Our target was cytochrome c from bacteria, a member of the well-known family of heme proteins that carry electrons, though the chain shown may be only one domain of it. The binder was a minibinder of 91 residues, four helices and a short tail.

The target sequence: MMKRFLLAVTILTGLSMATEHKVTYPKEYRTWTHVKSMVINDAHSLSDPFEGMHHIYANTKAMDGLKKQDYKNGATFVFDLLSAERSKEATVEGERKFVGVMEYNNTKYPKTGNWGFEAFAGDSTDKRVVKDSGVSCFQCHVAVEKKSYVFSEYRK

The starting binder, our first parent sequence: NELSEEDQEELEKYMMKFLMALMKVRMGQDPEESVKKLIKYFRRIIPILDGDDDILDNLTPEEILELAEEFMKEFQERFKDATKKYMKDFF

Backbone model:
Amino acid sequence: MMKRFLLAVTILTGLSMATEHKVTYPKEYRTWTHVKSMVINDAHSLSDPFEGMHHIYANTKAMDGLKKQDYKNGATFVFDLLSAERSKEATVEGERKFVGVMEYNNTKYPKTGNWGFEAFAGDSTDKRVVKDSGVSCFQCHVAVEKKSYVFSEYRK
Amino acid sequence: NELSEEDQEELEKYMMKFLMALMKVRMGQDPEESVKKLIKYFRRIIPILDGDDDILDNLTPEEILELAEEFMKEFQERFKDATKKYMKDFF
Repeated sequence: MMKRFLLAVTILTGLSMATEHKVTYPKEYRTWTHVKSMVINDAHSLSDPFEGMHHIYANTKAMDGLKKQDYKNGATFVFDLLSAERSKEATVEGERKFVGVMEYNNTKYPKTGNWGFEAFAGDSTDKRVVKDSGVSCFQCHVAVEKKSYVFSEYRK
Repeated sequence: NELSEEDQEELEKYMMKFLMALMKVRMGQDPEESVKKLIKYFRRIIPILDGDDDILDNLTPEEILELAEEFMKEFQERFKDATKKYMKDFF
């Protein structure tokens, strides 16, 4: 049963405001703990924009947070997304599409569940993709509020 | 209202596509193409929920964006369920 849509005159212009607390590029994140990998094919409903091969990394504080479901300031996850180049023999990493970052800080990011969200385009350490202070990113992560907004699970 | 398994899966698939397109519009990424995709996915969703998607024919893009935001609020539970299913292996 479809409920009647309400046409509202509320204009959300994407929160066009200056970002006062910028998420830091996660220097040397490839040395952090690898949490998991996934290959997303074009048939996946999230293939635009997540098609490719991604690796999730977590620094020490983020790994502790996964185990305890209690995060401390400075806990950081990385979503390292690369194209997936498929052949009959193998699927291999292609070029990097972006580096997604979730940085925990309960004084910097209270509006987005204490997580700062950002993505850095390609191999850039300063070409930022997120323009709405992470509000759109957070709307998806609200679905796992009970897990402190983190989809990943600890895997021993 | 109960949906068939096939309609439920199709609904969830297009709700996730819809959400991604809306996110891109909010962030100003390829805004014209992202709005076109948003409209396309919205037209796939509305009939599954027993609606008439030609309601979109008489709306400006700005009005469609407003309707999309209200649709997300109205169907918040379904969006949450789909998100948990399709993003369970994300960070």

The site on the target had three parts. There was a loop running from S45 to F50, with L46 and F50 as its greasy members and D48 as its acid. There was a helix from S136 to A143, which held C137, C140 and H141. And there was a sheet whose strands offered I40, I56, F77, F79 and V101, with the basic K36 near the edge. The binder's helix 1 lay against the loop and the helix, helix 4 came in along the helix from the other side, and the tail, D89, F90 and F91, reached over the sheet. One caution before we began: the structures and the rankings alike came out of computation, and nobody had measured whether any of these proteins bind.

We started in the tail, with F90->K. In the parent sequence F90 sat among the target's I40, L46, F50, F79 and F151, and its backbone hydrogen-bonded with S152. It seemed that this replacement, placed in the parent sequence, was unfavorable to predicted binding, by a plain margin. In the model K90 left the greasy cluster and formed a salt bridge with the target's E153 instead. The whole pose shifted, F91 gave up I56 and F77, and D89 lost its salt bridge with K36. A likely reason is that a charged side chain was a poor tenant for an oily pocket. The parent sequence stayed as it was.

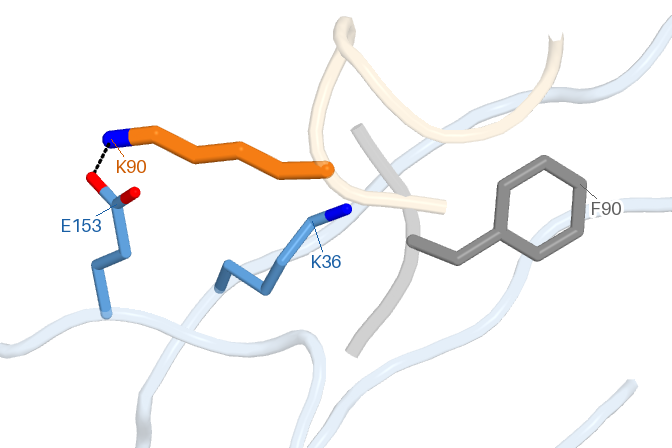
F90->K, with the old side chain in gray, the new one in orange and the target's K36 and E153 in blue; the old binder is laid onto the new pose. Each close-up shows one of several predicted models, with close polar atoms joined by dashes; the text follows the consensus of the predictions, so the two can differ.

Next came a pair in helix 4, L67->Y + M87->A. L67 had no steady contact with the target. M87, near the end of the helix, lay against the target's L46, C140 and F151. The double mutant was predicted to be a plainly stronger binder than its parent. Yet the contacts didn't explain it: Y67 still touched nothing steadily, and A87 kept only F151. Perhaps the smaller alanine eased a crowded spot, but the two replacements came together, so neither could be given the credit. This mutant became the new parent sequence.

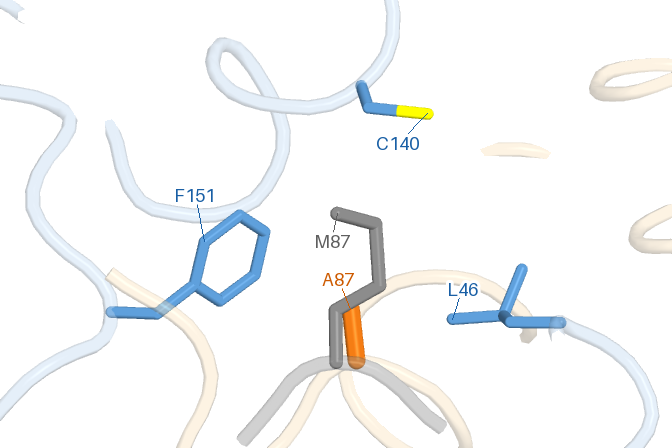
M87->A in helix 4, with the target's L46, C140 and F151.

With that background we returned to the tail for F90->I. F90 now touched M38 as well as I40, L46, F50, F79 and F151, and still paired with S152 through its backbone. We assessed the replacement, and the mutant was predicted to perform about like the parent sequence. I90 stayed on M38, I40, L46 and F79, and its backbone now hydrogen-bonded to H54 rather than S152. D89 again lost its salt bridge with K36. Isoleucine is smaller than phenylalanine and has no ring, but it is just as oily, which probably explains why so little changed. The parent sequence, with F90, was kept.

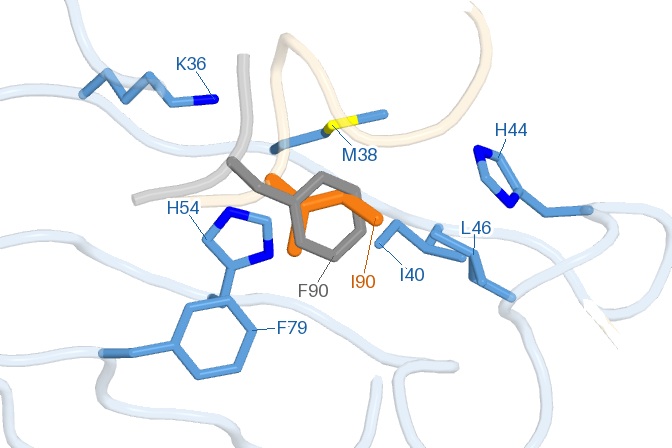
F90->I in the tail, with the target's K36, M38, I40, H44, L46, H54 and F79.

Then we moved to the far end of helix 1, for M27->Q. M27 rested against the target's V130. What we modeled here appeared to leave binding unaffected, or nearly so. Q27 stayed on V130 and added hydrogen bonds to the backbone of K131 and to D132. One might have hoped for more from two new hydrogen bonds. Perhaps what the polar amide gained there was offset by the loss of an oily side chain. M27 stayed in the parent sequence.

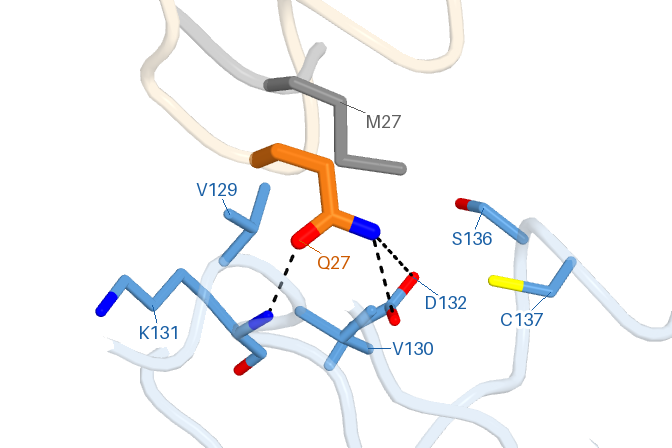
M27->Q at the end of helix 1, with the target's V129, V130, K131, D132, S136 and C137.

One residue back on the same helix we took R26->L, together with K84->Y in helix 4. R26 hydrogen-bonded to the target's S136 and Q139, and K84 lay against A143. It seemed that this pair was unfavorable to binding, a plain loss by prediction. L26 no longer reached S136 or Q139; it touched D132, and its backbone paired with V130. Y84 made only slight contact with A143 and V144. The pose shifted, and F91 lost I56, F77 and V78. Leucine can't hydrogen-bond through its side chain, which probably cost something, but with two replacements we couldn't divide the blame. The parent sequence went forward unchanged.

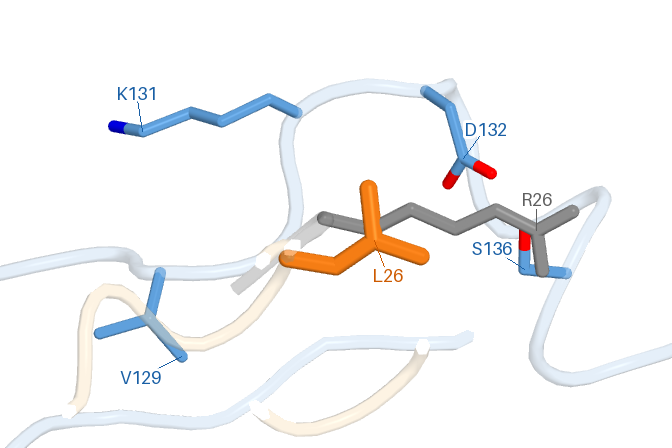
R26->L in helix 1, with the target's V129, K131, D132 and S136; the old binder is laid onto the new pose.

Next, K24->S + L59->F. K24, in the middle of helix 1, made a salt bridge with D48 in the target's loop. L59 sat in a binder loop with no steady target contact. This mutant was, by prediction, a plainly weaker binder than the parent sequence. S24 made no steady contact at all, and neither did F59. Serine is short and uncharged, so the lost salt bridge is the natural suspect, though L59->F can't be ruled out. K24 and L59 both stayed.

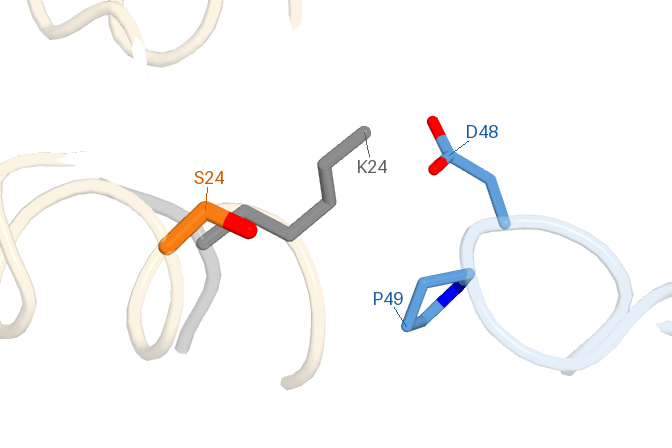
K24->S in helix 1, with the target's D48 and P49.

The next mutant combined M16->D at the start of the helix 1 contacts with K80->V in helix 4. M16 touched the target's S45 and L46, and K80 lay against A143. We assessed the pair, and it was predicted to underperform the parent sequence by a wide margin. The model didn't settle on an arrangement we could trust, so there were no new contacts to read. An acid facing L46 is an unpromising match, and that may be part of the story, but K80 had changed too. We went on from the same parent sequence.

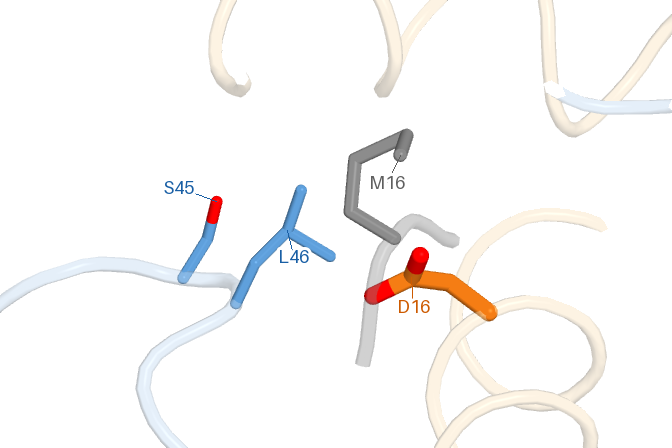
M16->D in helix 1, with the target's S45 and L46.

F90 came up once more, this time as F90->Y with K17->E. F90 still had its oily neighbors and its backbone pairing with S152, while K17 in helix 1 touched S45. What we modeled appeared to impair binding, again by a plain margin. Y90 kept F50, F79, F151 and one backbone hydrogen bond to S152, but lost M38, I40 and L46. E17 stayed on S45, and L19 came away from C140. Tyrosine brings a polar hydroxyl to an oily pocket, which may have hurt; the reversed charge at position 17 may have hurt as well. The parent sequence held.

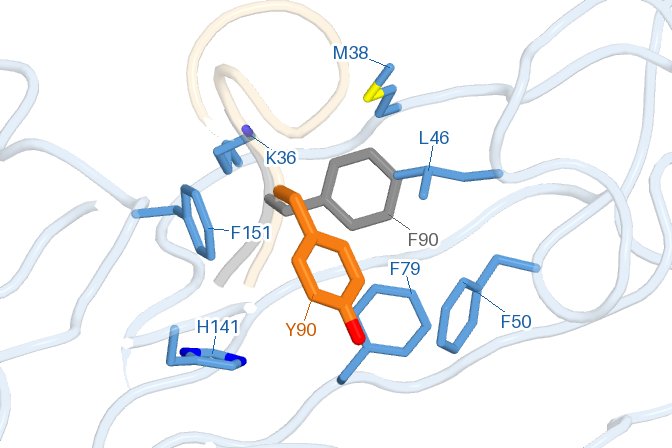
F90->Y in the tail, with the target's K36, M38, L46, F50, F79, H141 and F151.

L19->T was a single replacement in helix 1. L19 had one target contact, C140. It seemed that this change was about inconsequential for predicted binding. T19 only grazed C140. Since L19 had reached a single target residue to begin with, there was probably little to lose. L19 was kept.

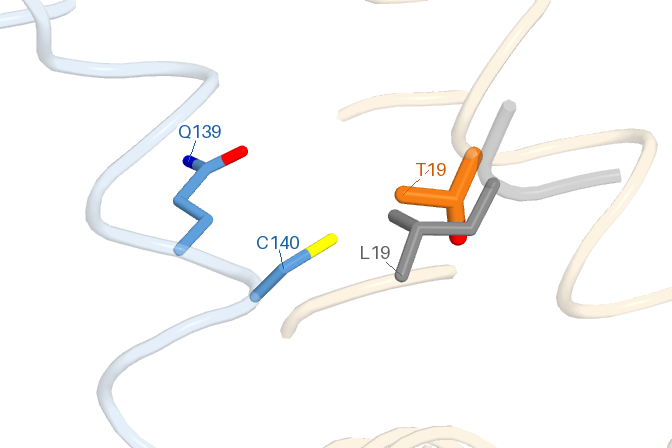
L19->T in helix 1, with the target's Q139 and C140.

Then we paired R26->Y with F91->H. R26 held S136 and Q139 by hydrogen bonds. F91, the last residue of the binder, was deep in contact with the sheet: I56, F77, V78, F79, G100, V101 and M102. The double mutant was predicted to be a weaker binder than the parent sequence, and plainly so. H91 left that whole group and touched F151 and E153. Y26 touched D132 and paired with K131 through its backbone. The pose shifted, and F90 lost its backbone pairing with S152. Histidine is more polar than phenylalanine, so it probably suited the oily sheet less well, but position 26 had changed too. Nothing was carried forward.

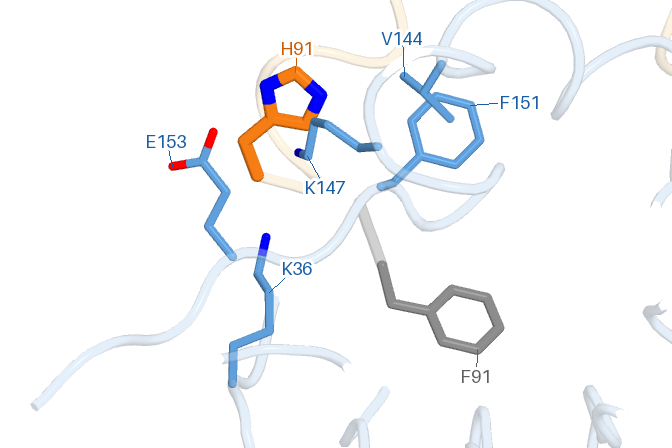
F91->H at the end of the tail, with the target's K36, V144, K147, F151 and E153; the old binder is laid onto the new pose.

After that came two conservative replacements, I55->L in helix 3 and E63->D in helix 4. Neither original residue had a steady target contact. We assessed the pair, and the mutant was predicted to perform about like the parent sequence. L55 and D63 touched nothing steadily either. One oily residue had replaced another, and one acid another, so a flat result was no great surprise. The parent sequence stayed.

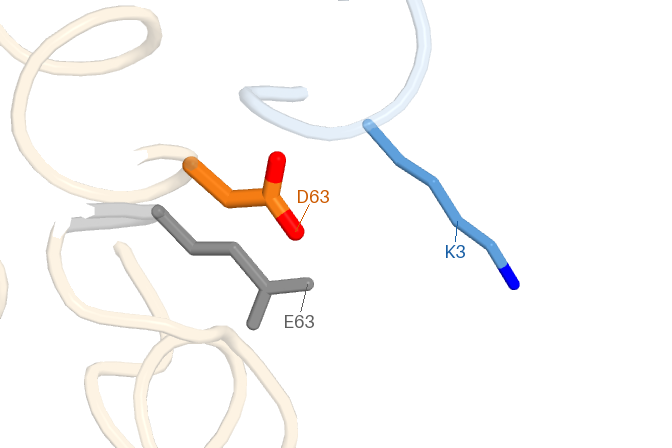
E63->D in helix 4, with the target's K3.

Back in helix 1, we put in two aromatics at once, K17->Y + M20->Y. K17 touched S45, and M20 lay on L46, P49 and F50, the heart of the target's loop. What we modeled appeared to impair binding severely. No trustworthy pose came out, so the contacts couldn't say why. Two bulky rings may simply have been too much for that face of the helix, but we couldn't tell which one mattered. K17 and M20 remained.

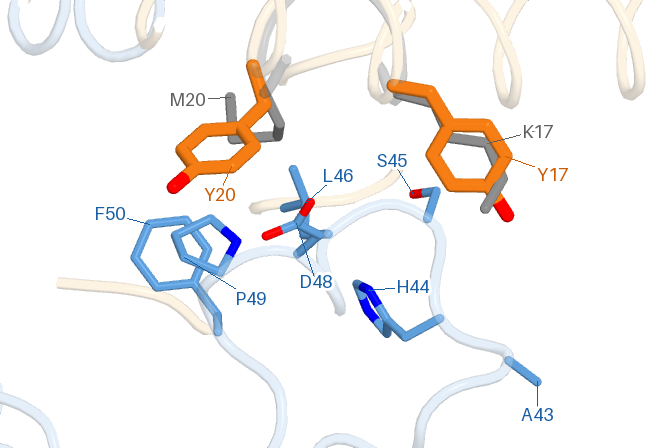
K17->Y and M20->Y in helix 1, with the target's A43, H44, S45, L46, D48, P49 and F50.

Next was D89->G, where the tail begins. D89 lay against K36 and made a salt bridge with it. It seemed that this replacement was favorable to predicted binding, by a plain margin. That was curious, because the salt bridge was gone. G89 offered a backbone hydrogen bond to H54, F91 gained H141, and F90 lost M38. Perhaps glycine, with no side chain, let the tail settle more easily, but the contacts alone don't prove it. D89->G entered the parent sequence.

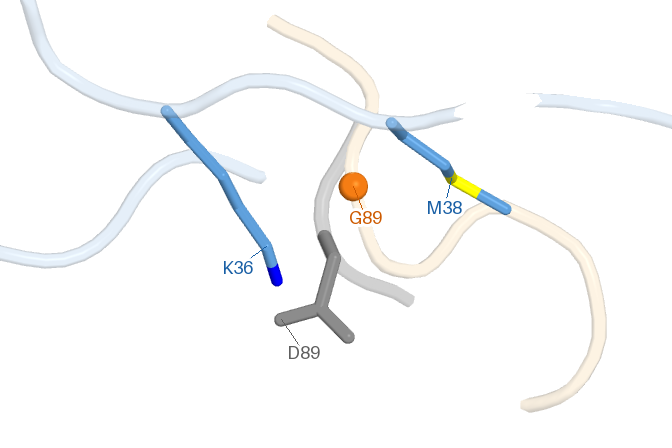
D89->G at the start of the tail, with the target's K36 and M38.

F71->D was in helix 4, away from the tail. F71 had no steady target contact. This mutant was, by prediction, a plainly stronger binder than the parent sequence. D71 now touched the target's K3. Elsewhere K24 gained P49, E66 gained T10 and M72 gained Q139, while M16 lost L46 and T83 lost F151. An acid beside a lysine is a sensible match of charges, and that is the likely reason. F71->D was carried forward.

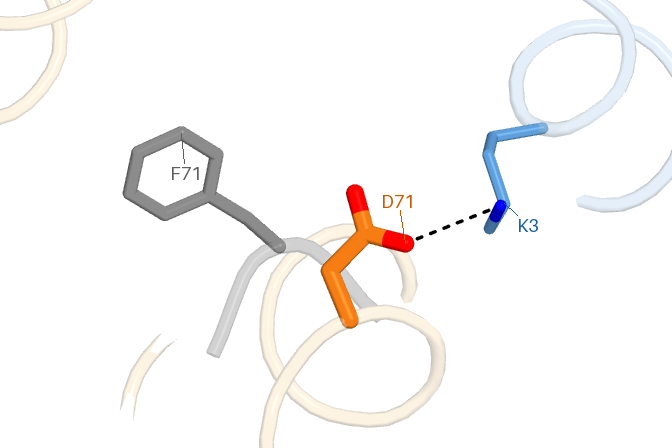
F71->D in helix 4, with the target's K3; the old binder is laid onto the new pose.

In helix 1 we then took M23->F. M23 touched P49, F50 and S136. We assessed it, and the mutant was predicted to underperform the parent sequence plainly. F23 kept S136 but lost P49 and F50, and E66 lost T10. The stiffer ring probably fitted this spot less well than the flexible methionine. M23 stayed.

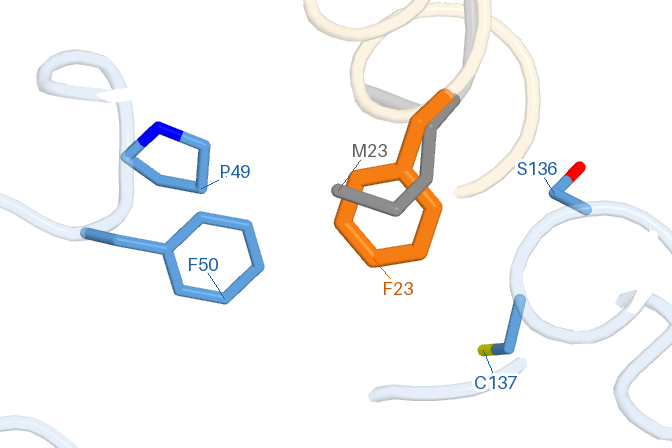
M23->F in helix 1, with the target's P49, F50, S136 and C137.

And then E70->Q + D71->L, in helix 4. E70 only grazed K3, while D71 sat against it. What we modeled appeared to impair binding, by a plain margin. Q70 and L71 made no steady target contact. M27 lost D132, E66 lost T10, and Q76 lost its hydrogen bond to the backbone of Q139. Two acids near a lysine had gone, which probably mattered, though the two changes weren't separated. The parent sequence stood.

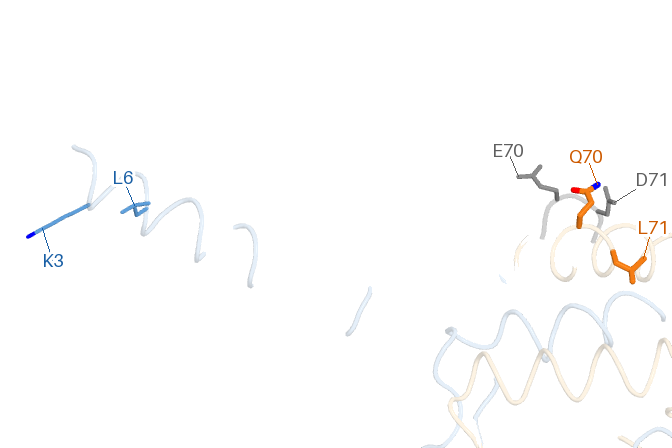
E70->Q and D71->L in helix 4, with the target's K3 and L6.

That was the last mutant. The best design overall was therefore the parent carrying L67->Y, M87->A, D89->G and F71->D, and it was predicted to bind far better than the starting binder.

The final sequence: NELSEEDQEELEKYMMKFLMALMKVRMGQDPEESVKKLIKYFRRIIPILDGDDDILDNLTPEEILEYAEEDMKEFQERFKDATKKYAKGFF

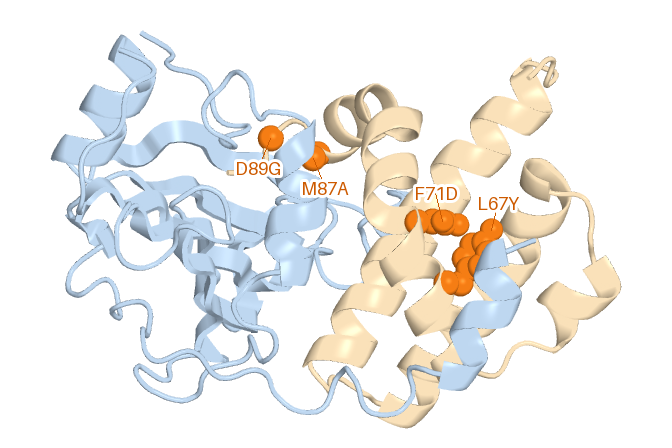
The whole final complex, target in pale blue and binder in pale orange, with the side chains that differ from the start as orange spheres.

So what did this target want, as far as the predictions go? In the tail, they favored oily side chains at 90 and 91, over the strands and F50. At 90, phenylalanine and isoleucine did about equally well, and lysine did worse on its own. Tyrosine at 90 and histidine at 91 also lost, each alongside another change. At 89 they favored glycine over aspartate, even at the cost of a salt bridge with K36.

On helix 1, they favored methionine over phenylalanine at 23, against P49 and F50. Keeping M20 beside that same loop, a lysine at 24 facing D48, and an arginine at 26 for S136 and Q139 looked wise, though each of those was only tested in company. Positions 19 and 27 were forgiving. On helix 4, an acid at 71 suited K3. Y67 and A87 came as a pair, and we never learned which one helped.

What to avoid, then, was charge in the oily tail pocket and, more tentatively, an acid at 16 or paired tyrosines at 17 and 20.